# Designing a minibinder against carbonic anhydrase

The target is carbonic anhydrase: MTDSRLIQHLAAQNKNYSDSYSSKGIPGQAGKGLLLLTCMDSRIVPHEIFGLEIGDMKVIRNAGGQLNPEVEKDIVLASHILNCHTIVILPHTKCAMASMALEDIQRKLTDLSNLDFSNFNPRMIHDAETKLESDVLSLQNNPMLKEGVQVFGAVYDVDTGEVNWIE

The starting minibinder is: KKYKLKNEDLKKILRVFKKKFKLYEKYGKKEFYSFSFYLLMIIFMKKHGVDVSPLPNDYDYDEYEKYGDKMAKILKKFLKKQ

The predicted pose of the binder on its target:
Amino acid sequence: MTDSRLIQHLAAQNKNYSDSYSSKGIPGQAGKGLLLLTCMDSRIVPHEIFGLEIGDMKVIRNAGGQLNPEVEKDIVLASHILNCHTIVILPHTKCAMASMALEDIQRKLTDLSNLDFSNFNPRMIHDAETKLESDVLSLQNNPMLKEGVQVFGAVYDVDTGEVNWIE
Amino acid sequence: KKYKLKNEDLKKILRVFKKKFKLYEKYGKKEFYSFSFYLLMIIFMKKHGVDVSPLPNDYDYDEYEKYGDKMAKILKKFLKKQ
């Protein structure tokens, strides 16, 4: 199945973007020393939320804005090699990962596709507040993280655009 | 020297461990599937004089998930004494 009209639109928009591009030579290290872990939800536009510019912040996105082994490895590397000194974990309100049980998702996927999803185990969130608190405390105290790195947690409200920081 | 907990975090960590244990009782060992949480558990228990020898204390990213039930057993025993 091919949607060449969408790809043609993306290519045309990219030509407009690249024709006026003015950010040559920006380093790969984040200019603000900031790394954001957030959800892949399409309503989240990380740089706009915080009024940041190209090069300012690193962004990792996954389902639920939550720690997992690969994200943890990426963050540890960034703290040492890329001099990220501030980490923000930012899940959002009305997250699908926090609203459904694993078995319900597996059943729904099976019903929609006729494929066997019984061994498909996405990371569901059973208590969003506890998960965020746990991720922040765990990462903050991870001894592999470069010394002096600070970890913060907040919740993005998809209806208001507000970021509500936790303690 | 390699493992230091910030003193201001100790009460927060205990609260989180209580909440995570309740989630483990309901949803199983996947509630402990975080490498950083595994390390936090080891560091916290050692600071409180708890024997964690059933758990590896090296950085084994590929194997830590199999220890979730053992983590829960250690945590349960510790929480009963709190």

All structures here are computed rather than measured, and every change in binding reflects a model's prediction for that variant's interface.

## The binder's helices and connecting loop

D9H+F35R+L39H+Y61E in the binder, compared with the starting design, produces looser predicted binding. D9 had hydrogen-bonded to target N141, whereas H9 only grazes target Q140. The other three positions let go of the target's M144, E72, P143 and K73. Replacing greasy and aromatic side chains with polar ones plausibly strips away packing, so we keep the starting design as the current lead.

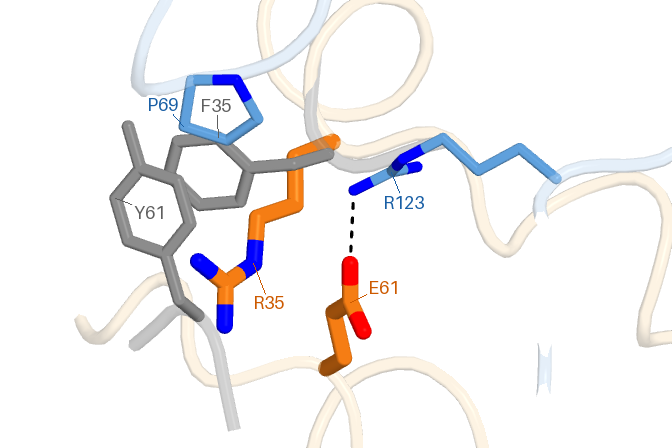
F35R+Y61E near target P69 and R123, with the old binder laid onto the new pose, old side chains gray, new ones orange and target residues blue. The close-ups each come from a single predicted structure, whose polar contacts are dashed; the text follows the consensus of the predictions, so the two can differ.

Next we assess D9L+L23T+Y27H+I43M, which is predicted to bind less strongly than the current lead. In the first helix, L9 cannot hydrogen-bond to target N141, and the shorter T23 leaves target D127 and T130 for H126. H27 and M43 keep their predecessors' partners, but binder Y3 and L5 disengage, which may add to the cost.

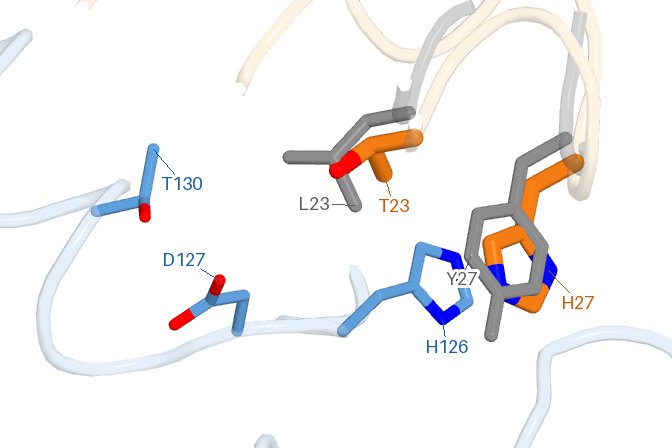
L23T+Y27H beside target H126, D127 and T130.

Modeling suggests that, upon L10K+K30E, the binder gains affinity. Position 10 makes no lasting contact either way. In the loop, position 30 trades a hydrogen bond to target N121 for a salt bridge with target R123. An acid suits that positive neighbor, though binder R15 also picks up target E133, so the cause is uncertain. We carry both mutations forward.

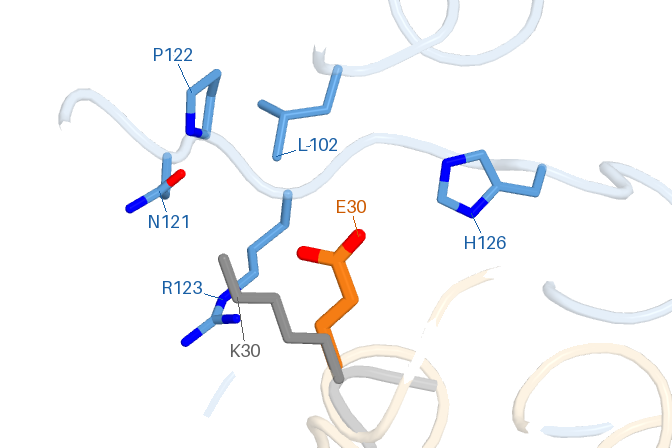
K30E beside target N121, R123 and H126.

K12R+S36A produces much looser predicted binding than the current lead. R12 actually adds a hydrogen bond to target Q140 and a salt bridge to target E167. At the start of the second helix, however, A36 keeps its backbone bond to target E72 but loses the side-chain bonds to E72 and N142. The missing hydroxyl is the likelier culprit, although it is not tested alone.

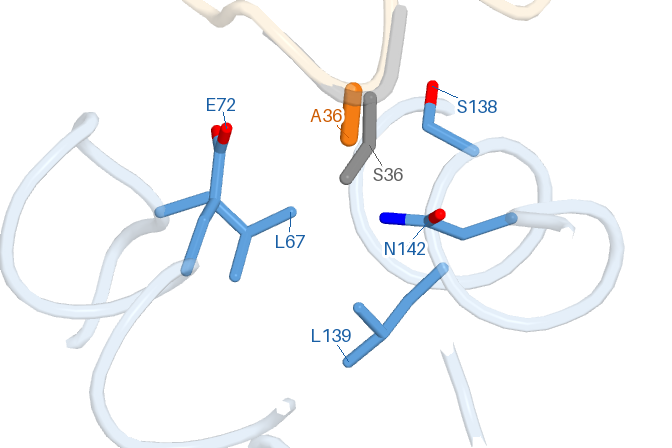
S36A among target E72, S138 and N142.

The K12R+V16A+F35M+L39A variant is expected to bind far less strongly. V16 had rested against E133, S134 and L137 on a target helix; A16 merely brushes L137, and R12 has little grip this time. M35 preserves the backbone bond to target E72, and A39 still meets target P143. Two small alanines probably leave the interface underfilled.

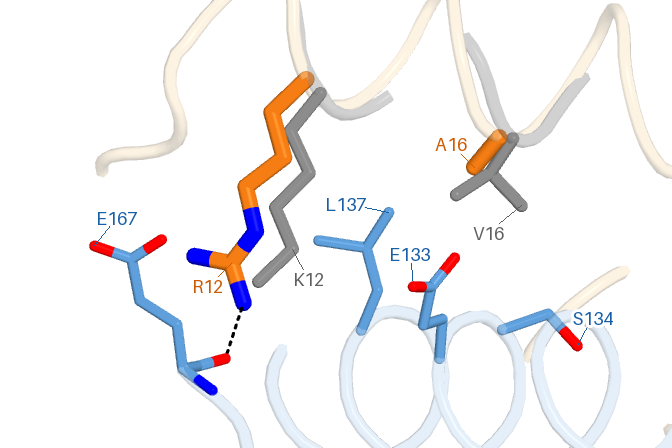
K12R+V16A facing target E133, S134, L137 and E167.

Upon L23H+E30P+Y33H+F35R, the binder loses much of its modeled affinity. The model cannot place it reliably, so we can discuss only what is replaced: L23 against target D127 and T130, the E30 salt bridge, the Y33 ring against target N68, P69 and R123, and F35 at target E72. Disturbing so many supports together may be too much.

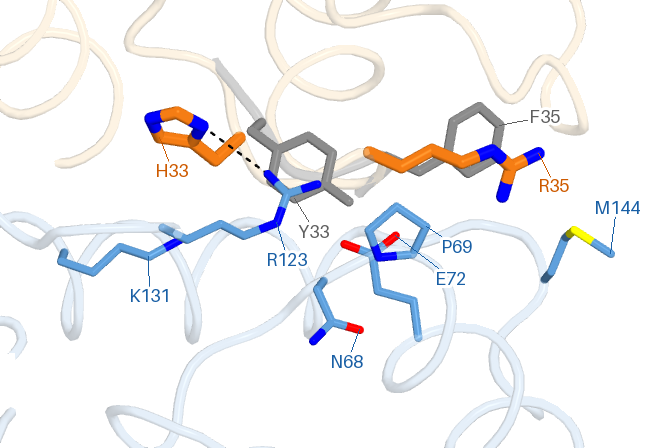
Y33H+F35R with target N68, P69, E72, R123 and M144.

## The edges and center of the binding face

F21Y+F37L+D58I produces roughly equivalent predicted binding. Positions 21 and 58 have no stable partner on the target before or after, and position 37 only skims target S134 and S138 with either side chain. Such peripheral sites appear tolerant, and the current lead stays.

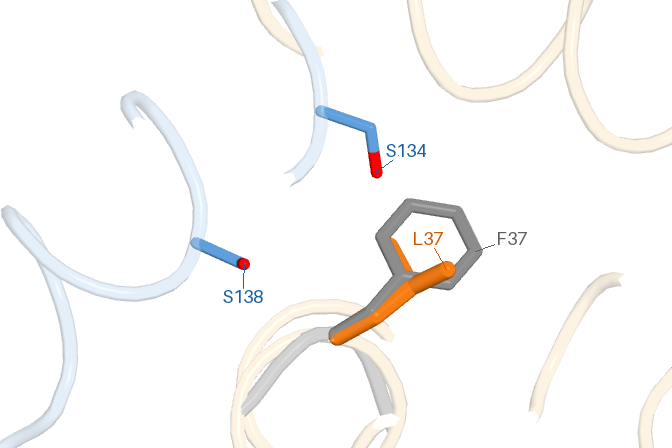
F37L near target S134 and S138.

The V16L+K46E+E65P variant is predicted to bind more strongly, and it becomes the current lead. L16 sits against target S134 and L137, giving up E133, and a longer hydrophobic side chain may fit this spot better. Position 46 remains out of contact, while P65 gives up a salt bridge to target R123. The contacts alone do not explain the gain, but that bridge appears dispensable.

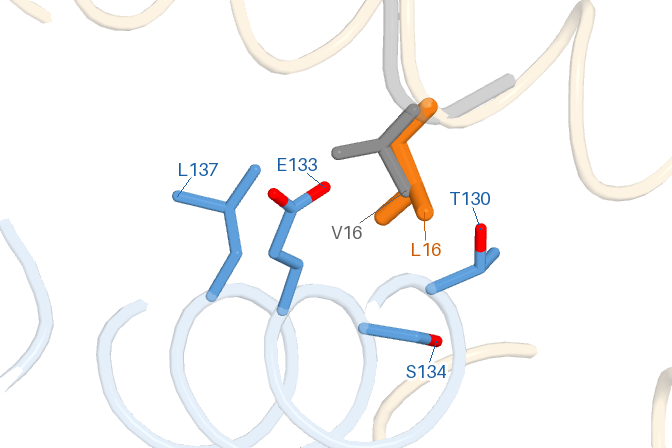
V16L against target T130, E133, S134 and L137.

Modeling suggests that, upon K4R+E30Q+L39E+L40K, affinity falls sharply. No dependable bound arrangement emerges. Position 4 had been free of the target and E30 was by now only grazing target R123, but L39 had covered target P143, and L40 target L137 and N141. Burying charges is costly, which makes these two second-helix mutations the main suspects.

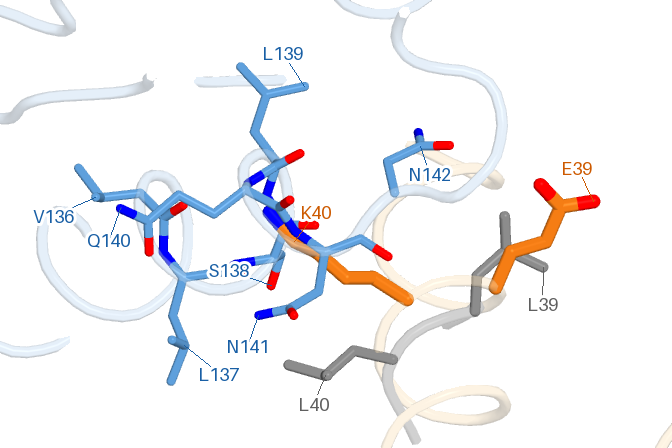
L40K+L39E beside target L137, S138, N141 and N142, with the variant laid onto the earlier design's pose.

L23A+Y59K produces much looser predicted binding. A23 no longer reaches target D127 and T130, and K59, in the loop before the third helix, gives up the tyrosine's contact with target P143 and M144. Each mutation removes a sizable packing surface, and this variant cannot tell us which matters more.

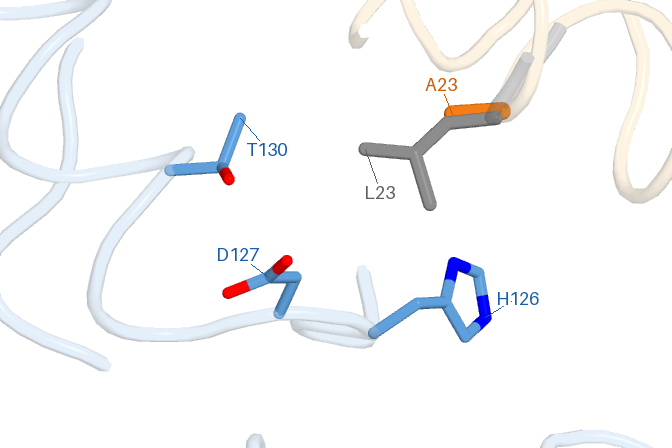
L23A opposite target H126, D127 and T130.

We then assess E8K+F37L+D58I+Y59K, which is expected to bind more strongly than the current lead. K8 makes no contact, L37 stays peripheral, and K59 again lets go. But I58 now settles against target M144, as do binder F35 and L39, and binder Y61 hydrogen-bonds to the backbone of target P69. Isoleucine suits a methionine and may compensate for the lost tyrosine, though it found no partner while Y59 was present. Y59K is evidently tolerable here, which casts suspicion back on L23A. All four mutations carry forward.

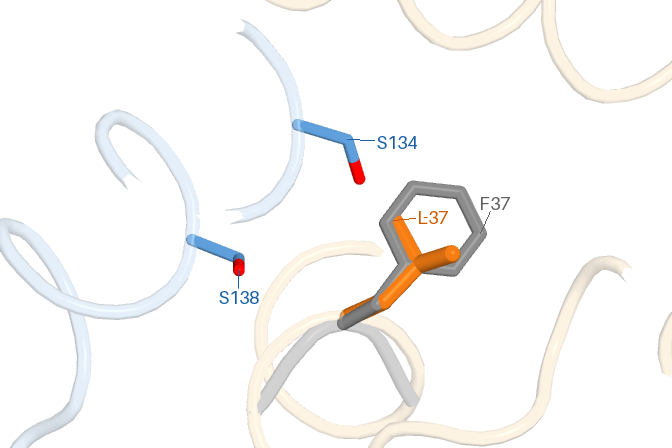
F37L alongside target S134 and S138.

## Around the target's R123, E72 and K73

Upon Y3T+D9E+Y33R, the binder loses a great deal of predicted affinity. T3, near the chain's start, no longer reaches target P143, and E9 leaves target L137 to brush N141. R33 gives up target N68 and P69 and puts a positive charge beside target R123. Repulsion and the loss of two rings could both contribute.

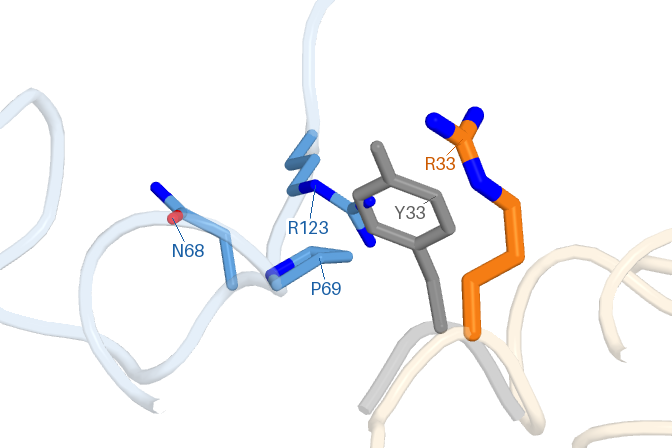
Y33R next to target N68, P69 and R123.

I13L+F35K produces much looser modeled binding. L13 loses the contact that isoleucine made with target L137, so even an isomer may fit differently. K35 loses both the backbone bond to target E72 and the packing against target M144. A lysine near a glutamate looks attractive, yet no salt bridge forms.

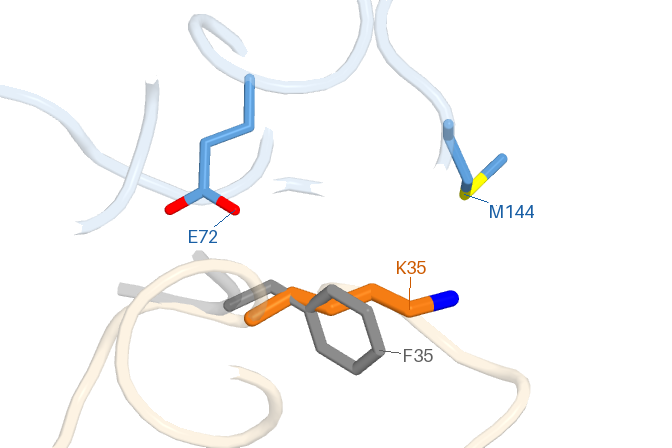
F35K near target E72 and M144.

The I13L+F35R+S36Q variant is also predicted to bind far less strongly. Its placement is too uncertain for us to read new contacts. Besides changing I13 again, it replaces both residues whose backbones bond to target E72. Glutamine can hydrogen-bond, but it is probably too long for the space that serine occupies between target E72, S138 and N142.

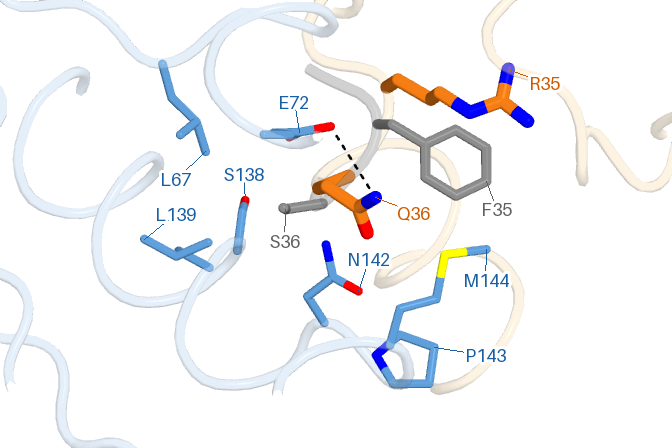
S36Q+F35R with target E72, S138, N142 and M144.

Modeling suggests that D9T+L16S+E31Y causes a large loss of affinity, again without a trustworthy complex. D9 and L16 had both leaned on target L137, and E31 had hydrogen-bonded to target H126. Serine offers little hydrophobic surface, which echoes the earlier variant with alanine at 16, but either other mutation could share the blame.

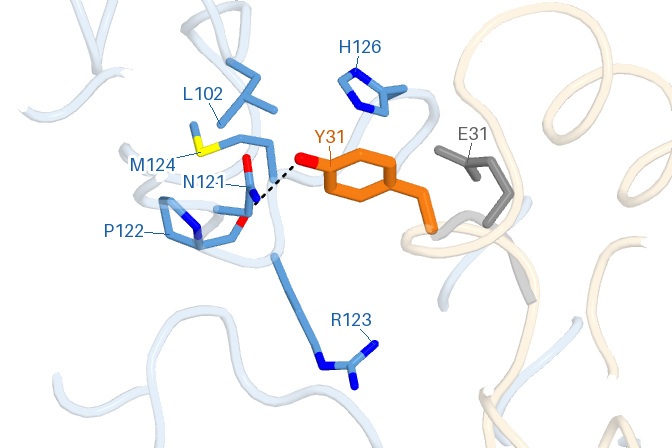
E31Y near target N121, R123 and H126.

D9E+E30M+Y61F+D62N produces much looser predicted binding. E9 trades target L137 for a hydrogen bond to N141, and M30 finds no partner. In the third helix, F61 still packs well but lacks the hydroxyl that bonded to the backbone of target P69. N62 removes a like-charge encounter with target E70 but also the salt bridge to target K73, and binder S34 loses its bond to target E72. The lost polar links may outweigh the gains.

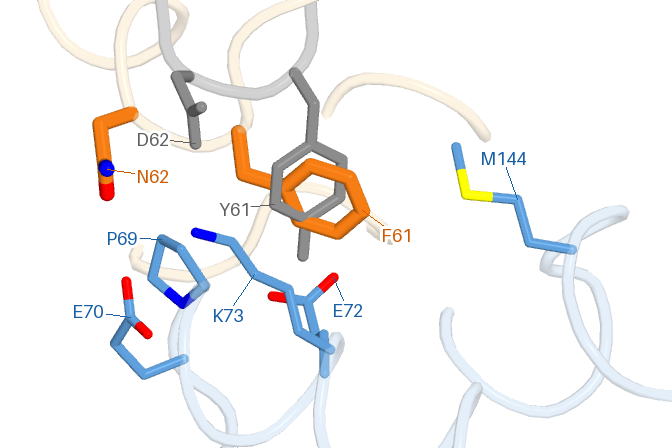
Y61F+D62N beside target P69, E70, E72, K73 and M144.

## What the target wants

The best design overall combines L10K+K30E, V16L+K46E+E65P and E8K+F37L+D58I+Y59K. It has a confidently modeled interface and is predicted to bind far more strongly than the start.

Its sequence is: KKYKLKNKDKKKILRLFKKKFKLYEKYGKEEFYSFSLYLLMIIFMEKHGVDVSPLPNIKDYDEYPKYGDKMAKILKKFLKKQ

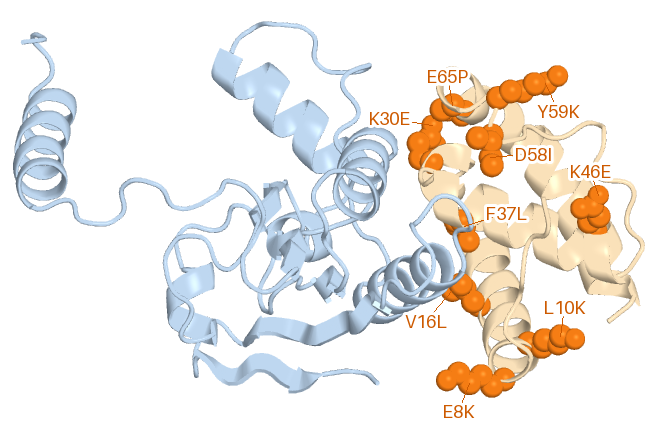
The final complex, with the target pale blue, the binder pale orange and side chains that differ from the start as orange spheres.

Because mutations always came in groups, the lessons for single positions are inferences. The predictions favor hydrophobic cover for two parts of the target. Binder I13, L16 and L40 gather around target L137, with binder L23 meeting D127 and T130 along the same stretch. Binder Y3, F35, L39, I43 and I58 cover the target's P143 and M144 loop.

They also favor precise polar anchors. Binder S34, F35 and S36 hydrogen-bond to target E72, and the small hydroxyl side chain at 36 also reaches target N142. Tyrosines suit binder positions 33 and 61, near target P69, while acids suit 62, beside target K73, and 30, near target R123. Aspartate is the safest choice at 9, since every variant replacing it fares worse.

The predictions argue against shrinking binder positions 16 and 23, putting charges at 35, 39 or 40, removing or lengthening the hydroxyl side chain at 36, and facing target R123 with another positive charge. Peripheral binder positions such as 8, 10, 21, 37 and 46 appear to leave the most room for change.